# Tuning a nanobody against a DUF1330 domain-containing protein

One methionine stood out on the surface of the target, a DUF1330 domain-containing protein. It lay at the start of a helix, and three aromatic side chains of the starting nanobody gathered around it. All structures and binding effects described here were computed, and none was measured.

Target sequence: MTQTNAIILSFDADKAEEFERLFEKEVLPLWRRFKAEGKFVSASLTPVQDGNQGKRGVRDYILHVEVPSMSEHEAFDTNPDFTRFLPKAQEMQVAEPLVFLGQTLFQV

Starting nanobody: QWQLVESGGGLVQAGGSLRLSCTASGFTISDYNSAWYRQTAGNEREWVAFIFRRGGTDYAKSVKGRFTISRDNAKNTVYLQMNSLKPEDTAVYYCATARRRGWGNGPYDYWGQGTPVTVSS

Predicted complex (target, then binder):
Amino acid sequence: MTQTNAIILSFDADKAEEFERLFEKEVLPLWRRFKAEGKFVSASLTPVQDGNQGKRGVRDYILHVEVPSMSEHEAFDTNPDFTRFLPKAQEMQVAEPLVFLGQTLFQV
Amino acid sequence: QWQLVESGGGLVQAGGSLRLSCTASGFTISDYNSAWYRQTAGNEREWVAFIFRRGGTDYAKSVKGRFTISRDNAKNTVYLQMNSLKPEDTAVYYCATARRRGWGNGPYDYWGQGTPVTVSS
Repeated sequence: MTQTNAIILSFDADKAEEFERLFEKEVLPLWRRFKAEGKFVSASLTPVQDGNQGKRGVRDYILHVEVPSMSEHEAFDTNPDFTRFLPKAQEMQVAEPLVFLGQTLFQV
Repeated sequence: QWQLVESGGGLVQAGGSLRLSCTASGFTISDYNSAWYRQTAGNEREWVAFIFRRGGTDYAKSVKGRFTISRDNAKNTVYLQMNSLKPEDTAVYYCATARRRGWGNGPYDYWGQGTPVTVSS
């Protein structure tokens, strides 16, 4: 049984492109390594293009990671490349993220 | 003011059972996720079992089918029932809980002091 980590991230709209470049440079290679090593089932970051509320000056993102177990999730969260990245991203956020964790019930 | 206190460790023969307890004070343990970890000398802590705030559970492959994590909300306590114990289960066992902030699981905020378990052949 796999686990889902789903997060809504909210960034200052003026800094959204900077965040995306930073993520691509510092996190995406780590995501690729984790996928290649079988530690991630999947991972994606998607800018929100529509929803039932928008906030002026804020850019929202859907971050979705599927992992085989909590062990792989913790391995990512404690990786030095991610822990160096995280404070830089947090300086650009305008709100605490909404974080949802669960055991995946159905998957195709 | 947050405290986690483990108990129930000890010496047991292979094939035996132990139940570890992790009692929280200063907060309501069922509002948070909880986990058990274990550590042998010279090694990193190894995840053993996890219980979500809403009660779902997950286990390391090495203990699945032998160990059961549970929670008693009235006693503010998380348990690890360890059955069919093997010498390789010898370790110091720690419980941990987390106030989730940031981008997902984040680091655990509080760890107990550990309770040693020795499984003899």

Residues are numbered sequentially along each chain, not by an antibody scheme. The methionine was target M70, and its aromatic neighbors were binder W47 in the framework and F50 and F52 in CDR2. Binder Y37 hydrogen-bonded to target E74, while W103 in CDR3 reached into a largely hydrophobic pocket that included target L9, L63, F82, F85 and L86. Each step below made one or two replacements in the parent, meaning the best design up to that point.

## Step 1: G104F and N105L

The predicted verdict on G104F and N105L, both in CDR3, was that binding held steady. Binder G104 had only grazed target N5, I7, D77 and V99, whereas the phenylalanine rested against D77 and F82. Leucine at 105 did what asparagine had done, touching target M70 and H73 and keeping a backbone hydrogen bond to D77. The added hydrophobic bulk brought no net gain, and the starting design remained the parent.

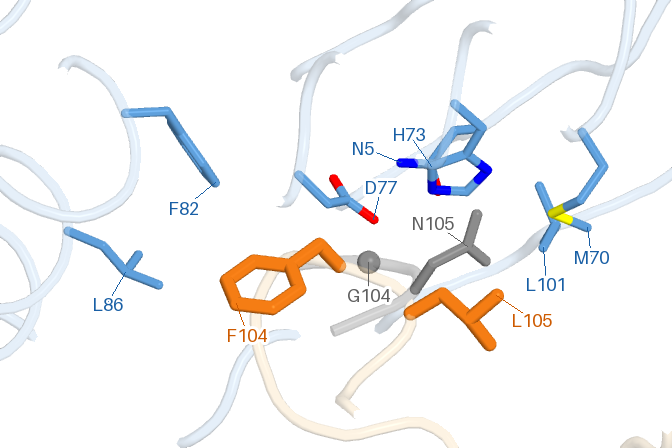
G104F and N105L near target M70, H73, D77 and F82, with old side chains in gray, new ones in orange and target residues in blue. Here and below, any dashes link polar atoms that lie close in one sampled model; the discussion ignores those that don't recur across predictions.

## Step 2: N105I and G106Y

Taken together, N105I and G106Y in CDR3 appeared to favor binding in the model. Isoleucine gave up the asparagine's contacts with target M70 and H73, along with the backbone hydrogen bond to D77. Both it and the new tyrosine, which replaced a glycine with no lasting contact, merely brushed D77. These contacts did not explain the gain. Both replacements were carried forward.

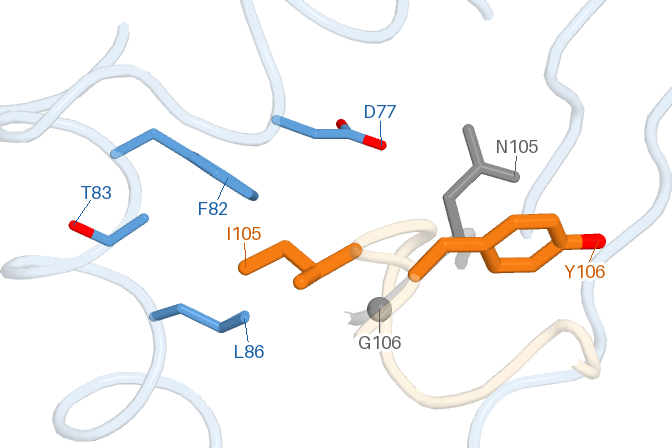
N105I and G106Y with target D77, F82, T83 and L86, the old binder superimposed on the new pose.

## Step 3: F50W and I105F

Swapping in F50W and I105F was predicted to make a far weaker binder. In CDR2, tryptophan lay against target M70 as phenylalanine had. In CDR3, F105 reached target M70 and L101 and restored the backbone hydrogen bond to D77. Two enlarged side chains may have crowded the same methionine, although neither could be blamed separately. The parent was kept.

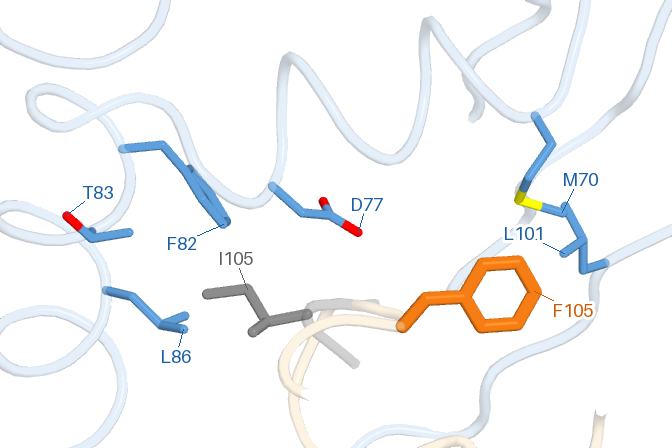
I105F among target M70, D77, F82 and L101.

## Step 4: T57N

For T57N in CDR2, the computed verdict was that binding worsened. Threonine and asparagine both made a backbone hydrogen bond to target Q103, so the contacts offered no reason for the loss. Threonine stayed.

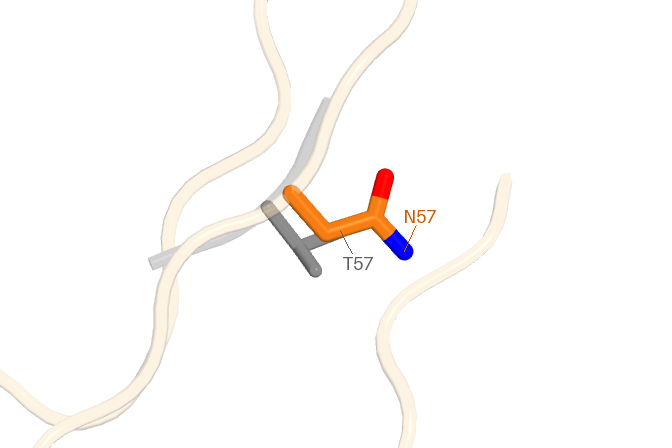
T57N, with no target residue close enough to be drawn.

## Step 5: F52M

On its own, F52M in CDR2 appeared to disfavor predicted binding strongly. The phenylalanine had spanned target M70 on the helix and L101 and Q103 on a strand. With methionine, the nanobody could no longer be placed reliably on the target. Methionine is hydrophobic too, but flexible, which suggested that this spot needed the flat, rigid face of a ring. F52 was retained.

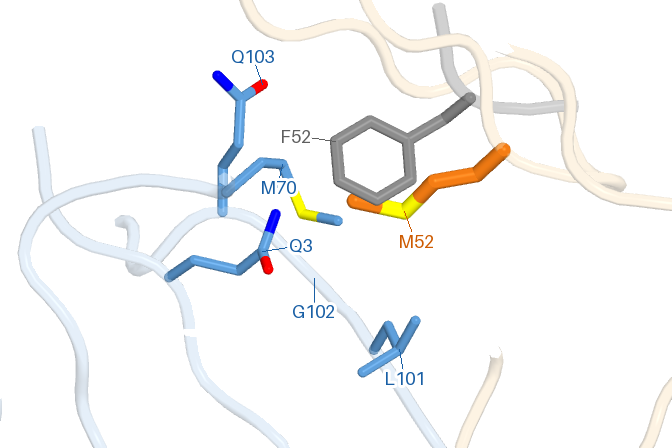
F52M beside target Q3, M70, L101 and Q103.

## Step 6: D58S and I105L

Introducing D58S in CDR2 and I105L in CDR3 left a binder expected to be far weaker. Binder D58 had hydrogen-bonded to target Q3 and the backbone of M70 while nestling against S69 and M70; I105 had only skimmed D77. The variant had no dependable pose. Because the aspartate had more to lose, it was the likelier cause, but the pair could not establish that. Both replacements were dropped.

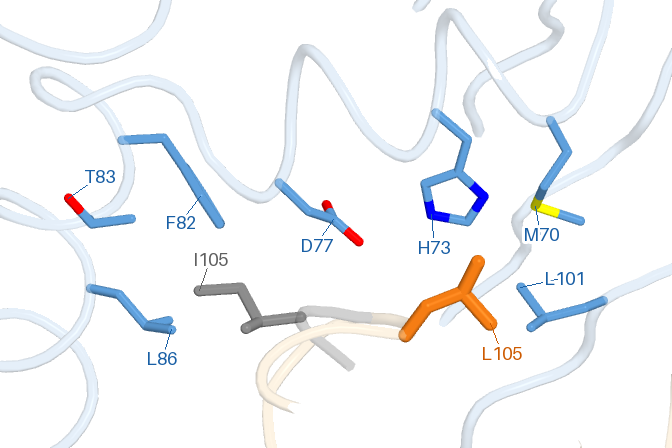
I105L with target M70, H73, D77 and L101.

## Step 7: I105L and Y108H

The modelled verdict on I105L with Y108H, both in CDR3, was weaker binding. Leucine touched target M70, H73 and L101, more than isoleucine had, while histidine lost the tyrosine's faint contact with E74. Elsewhere, binder F52 came off target M70, and binder R100 came off target V99. The local gain may have been outweighed by these losses, and the parent stood.

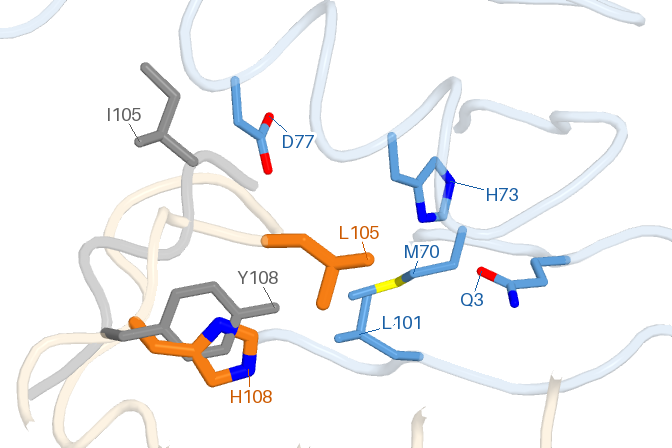
I105L and Y108H near target M70, H73, D77 and L101, the old binder superimposed on the new pose.

## Step 8: F52K and W103R

As a pair, F52K in CDR2 and W103R in CDR3 appeared to disfavor binding heavily in the prediction. Binder F52 had covered target M70, L101 and Q103, and W103 had filled the hydrophobic pocket while hydrogen-bonding to target Q93. No trustworthy pose emerged without them. Burying a positive charge among nonpolar side chains is costly, which could explain trouble at either position. Both aromatic residues were kept.

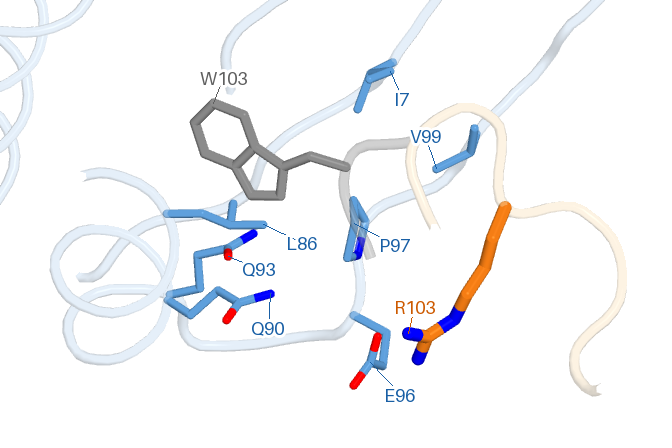
W103R with target I7, L86, Q90, Q93 and E96, the variant superimposed on the earlier design's pose.

## Step 9: F52D and Y106S

Swapping in F52D and Y106S gave a far weaker predicted binder. Aspartate put a short, charged group where the CDR2 ring had met target M70 and L101, and serine removed a CDR3 ring that had grazed D77. The model found no convincing placement. Losing F52 could have sufficed, as in step 5, so little could be learned about position 106. Neither replacement was adopted.

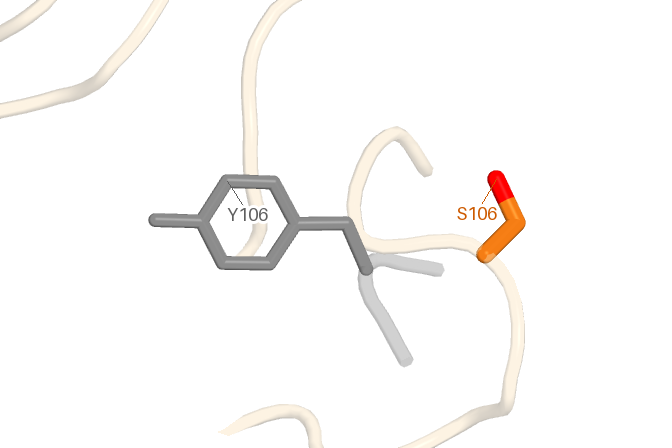
Y106S, with the variant superimposed on the earlier design's pose and no target residue near enough to be drawn.

## Step 10: D58T

The predicted verdict on D58T in CDR2 was that binding worsened sharply. The aspartate had held target Q3 and the backbone of M70 by hydrogen bonds, and with threonine the pose became uncertain. A carboxylate suits the exposed backbone amides at the start of a helix, and a short, neutral hydroxyl side chain probably could not stand in for it. That reading also fitted the serine in step 6. D58 stayed.

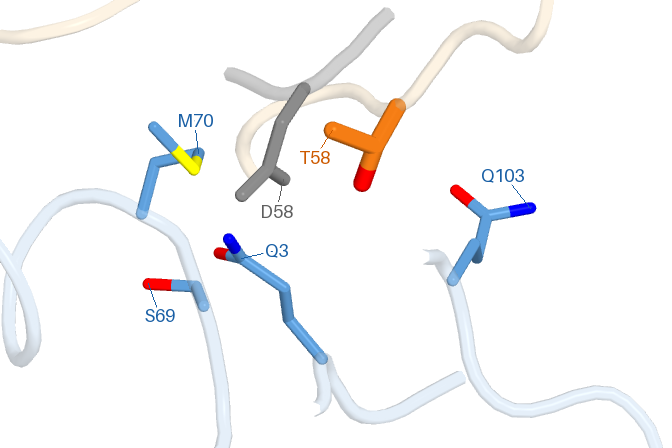
D58T next to target Q3, S69, M70 and Q103.

## Step 11: G104S

Taken alone, G104S in CDR3 appeared to favor modelled binding strongly. Where glycine had hardly reached target D77, serine sat against it and formed a hydrogen bond. A hydroxyl is a good donor to a carboxylate, and replacing glycine may also have steadied the loop.

The neighbors adjusted as well. Binder W103 gained target P97 and lost F19, and binder Y106 now lay along target H73, E74, D77 and T78. The benefit thus probably extended beyond one hydrogen bond. This design became the parent.

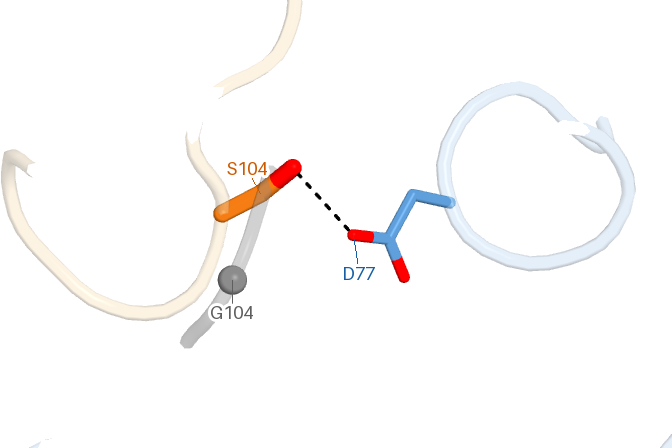
G104S beside target D77.

## Step 12: Y106F

Putting Y106F into CDR3 was expected to leave an about equally good binder. Phenylalanine kept the tyrosine's contacts with target H73, E74 and D77 and exchanged T78 for M70, while binder D58 stopped resting against M70. The ring therefore seemed to matter more than its hydroxyl. With no clear gain, the parent kept tyrosine.

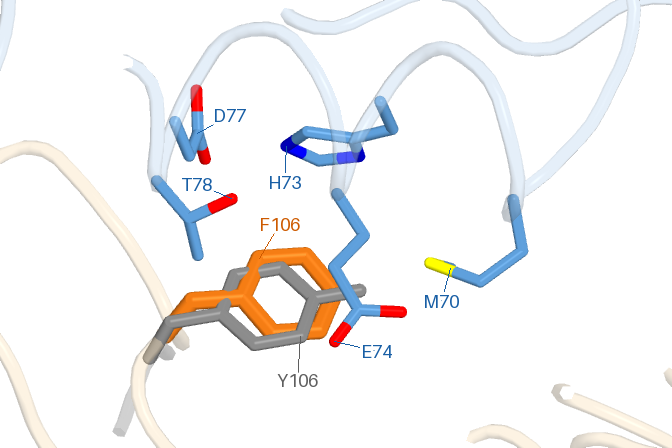
Y106F along target M70, H73, E74, D77 and T78.

## Step 13: R100I and Y106N

For R100I with Y106N, both in CDR3, the computed verdict was much weaker binding. Isoleucine kept the arginine's contact with target V99 and added L101, but asparagine only brushed D77 where tyrosine had covered a stretch of helix. Binder F52 also traded target M70 for Q3, and binder W103 traded P97 for F11 and F19. Loss of the ring at 106 was a plausible cause, though it was not tested alone. The parent was unchanged.

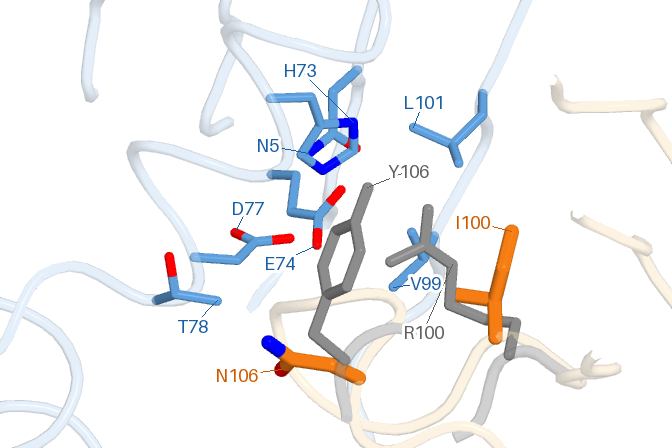
R100I and Y106N with target H73, E74, D77, T78, V99 and L101.

## Step 14: A98S and R100M

Together, A98S and R100M in CDR3 appeared to favor predicted binding. Position 98 made no lasting target contact before or after. Methionine lay on target V99 as arginine had, and an uncharged chain may have suited that nonpolar strand residue better. Meanwhile, binder I105 gained contact with target L101, and binder S104 sat less snugly against D77 but kept its hydrogen bond. The credit could not be divided, and both replacements entered the parent.

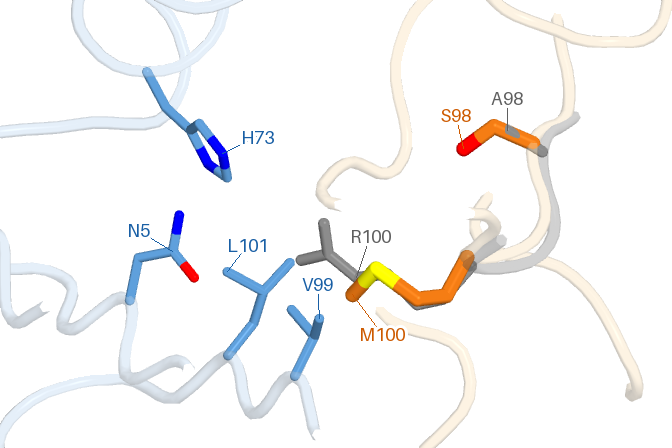
A98S and R100M near target N5, H73, V99 and L101.

## Step 15: T57N and I105P

Swapping in T57N in CDR2 and I105P in CDR3 was predicted to weaken the binder. Position 57 retained its backbone hydrogen bond to target Q103. Proline kept the isoleucine's contact with target L101 and added H73, but binder D58 no longer leaned on target M70. Proline restricts the backbone and may have shifted the fit, although this pair could not separate the two effects. Neither was carried forward.

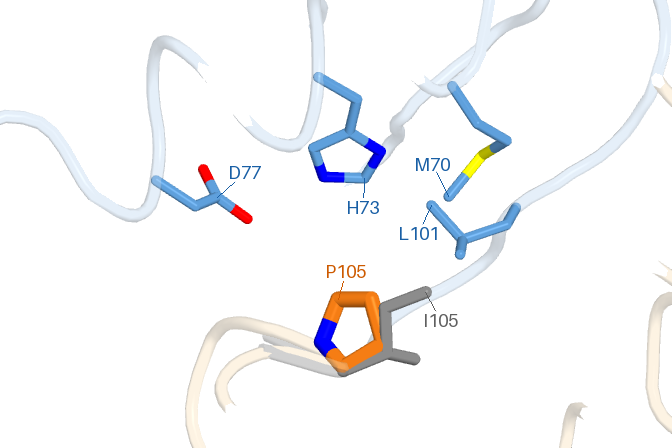
I105P among target M70, H73, D77 and L101.

## Step 16: N33Y and T57N

The modelled verdict on N33Y in CDR1 with T57N in CDR2 was that binding worsened. Neither residue at 33 touched the target consistently, and the backbone bond from 57 to target Q103 persisted. However, binder F52 lost target M70 and binder I105 lost target L101, hinting at an indirect disturbance of the loops. The parent was retained.

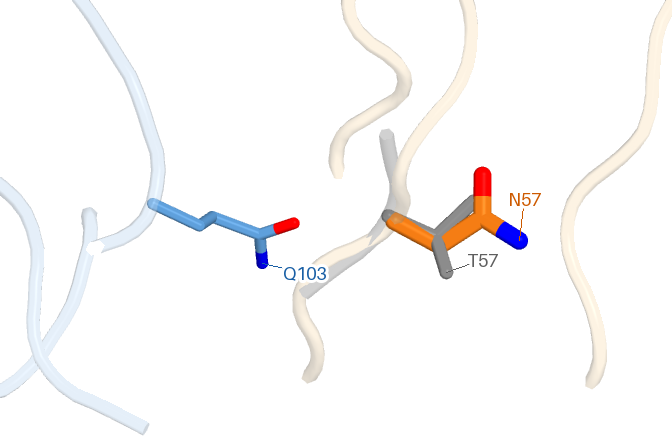
T57N beside target Q103.

## Step 17: T57N

Taken on its own in this parent, T57N appeared to be binding-neutral in the model. The CDR2 backbone again bonded to target Q103, an interaction that needs no particular side chain. The same replacement had hurt in step 4, so its effect seemed to depend on the surrounding design. Its neutrality here directed suspicion toward its partners in steps 15 and 16. Threonine was kept.

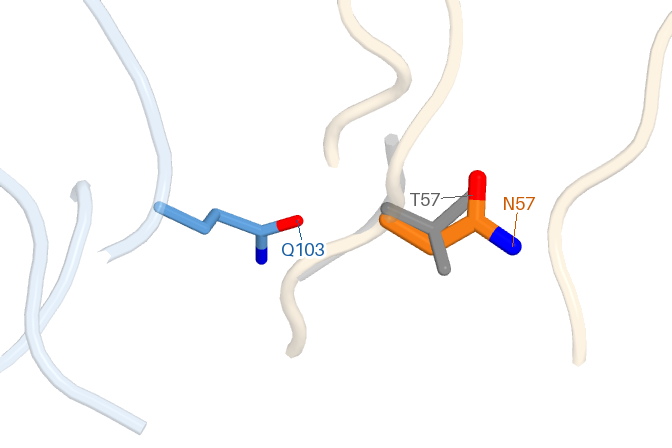
T57N with target Q103 alongside.

## Step 18: N33Y and R101K

Introducing N33Y in CDR1 and R101K in CDR3 left a weaker predicted binder. Neither position had a stable target contact in either design. Binder S104 settled back against target D77, but binder I105 lost target L101, as in step 16. A bulky tyrosine at 33 may have nudged CDR3 in both cases, though it was never tried alone. Both replacements were set aside.

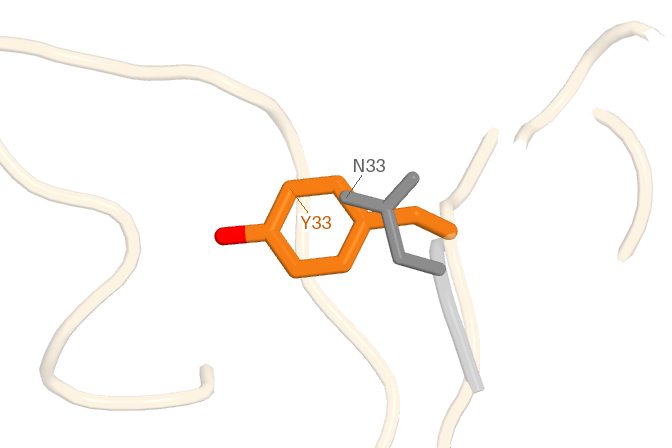
N33Y, with no target residue close enough to appear.

## Step 19: I105P

The predicted verdict on I105P alone in CDR3 was weaker binding. Proline again added target H73 to the contact with L101, and binder S104 pressed against target D77, while binder D58 again lost its packing against target M70. Proline was thus enough to account for the loss in step 15. Its constrained backbone and missing amide hydrogen may have cost more than the extra contacts returned. The parent stood.

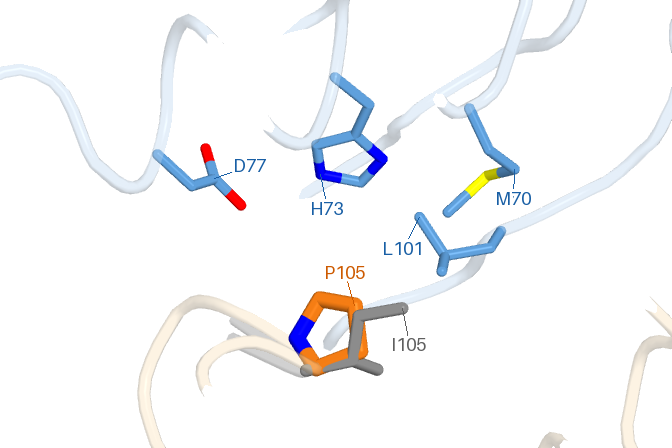
I105P near target M70, H73, D77 and L101.

## What this target wants from a binder

The best design came from step 14 and carried A98S, R100M, G104S, N105I and G106Y. It was predicted to bind far better than the starting nanobody, with a confidently modelled interface.

Final nanobody: QWQLVESGGGLVQAGGSLRLSCTASGFTISDYNSAWYRQTAGNEREWVAFIFRRGGTDYAKSVKGRFTISRDNAKNTVYLQMNSLKPEDTAVYYCATSRMRGWSIYPYDYWGQGTPVTVSS

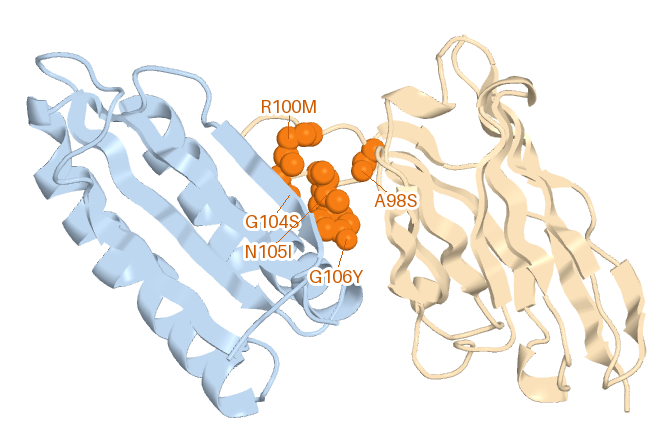
The whole final complex, with the target in pale blue, the binder in pale orange and side chains that differ from the start as orange spheres.

The predictions favored keeping the aromatic cluster of binder W47, F50 and F52 around target M70, with an aspartate at 58 bonded to that methionine's backbone. They also favored designs that retained binder W103, which filled the hydrophobic pocket and bonded to target Q93. Binder Y37 held target E74, although, like W47, it was never varied.

In CDR3, the clearest predicted gain came from a small hydrogen-bond donor, serine 104, facing target D77. The models also preferred an aromatic ring at 106, either tyrosine or phenylalanine, along the helix bearing target H73 and E74. Binder M100 and I105 offered nonpolar surfaces to target V99 and L101, though each had arrived as half of a pair.

The predictions argued against giving up the ring at binder position 52, exchanging the aspartate at 58 for a small hydroxyl residue, or putting proline at 105. Paired replacements also cast doubt on arginine at 103, small polar residues at 106, tyrosine at 33 and extra bulk around target M70. Added contact at one position often failed to improve predicted binding, particularly when established contacts slipped elsewhere.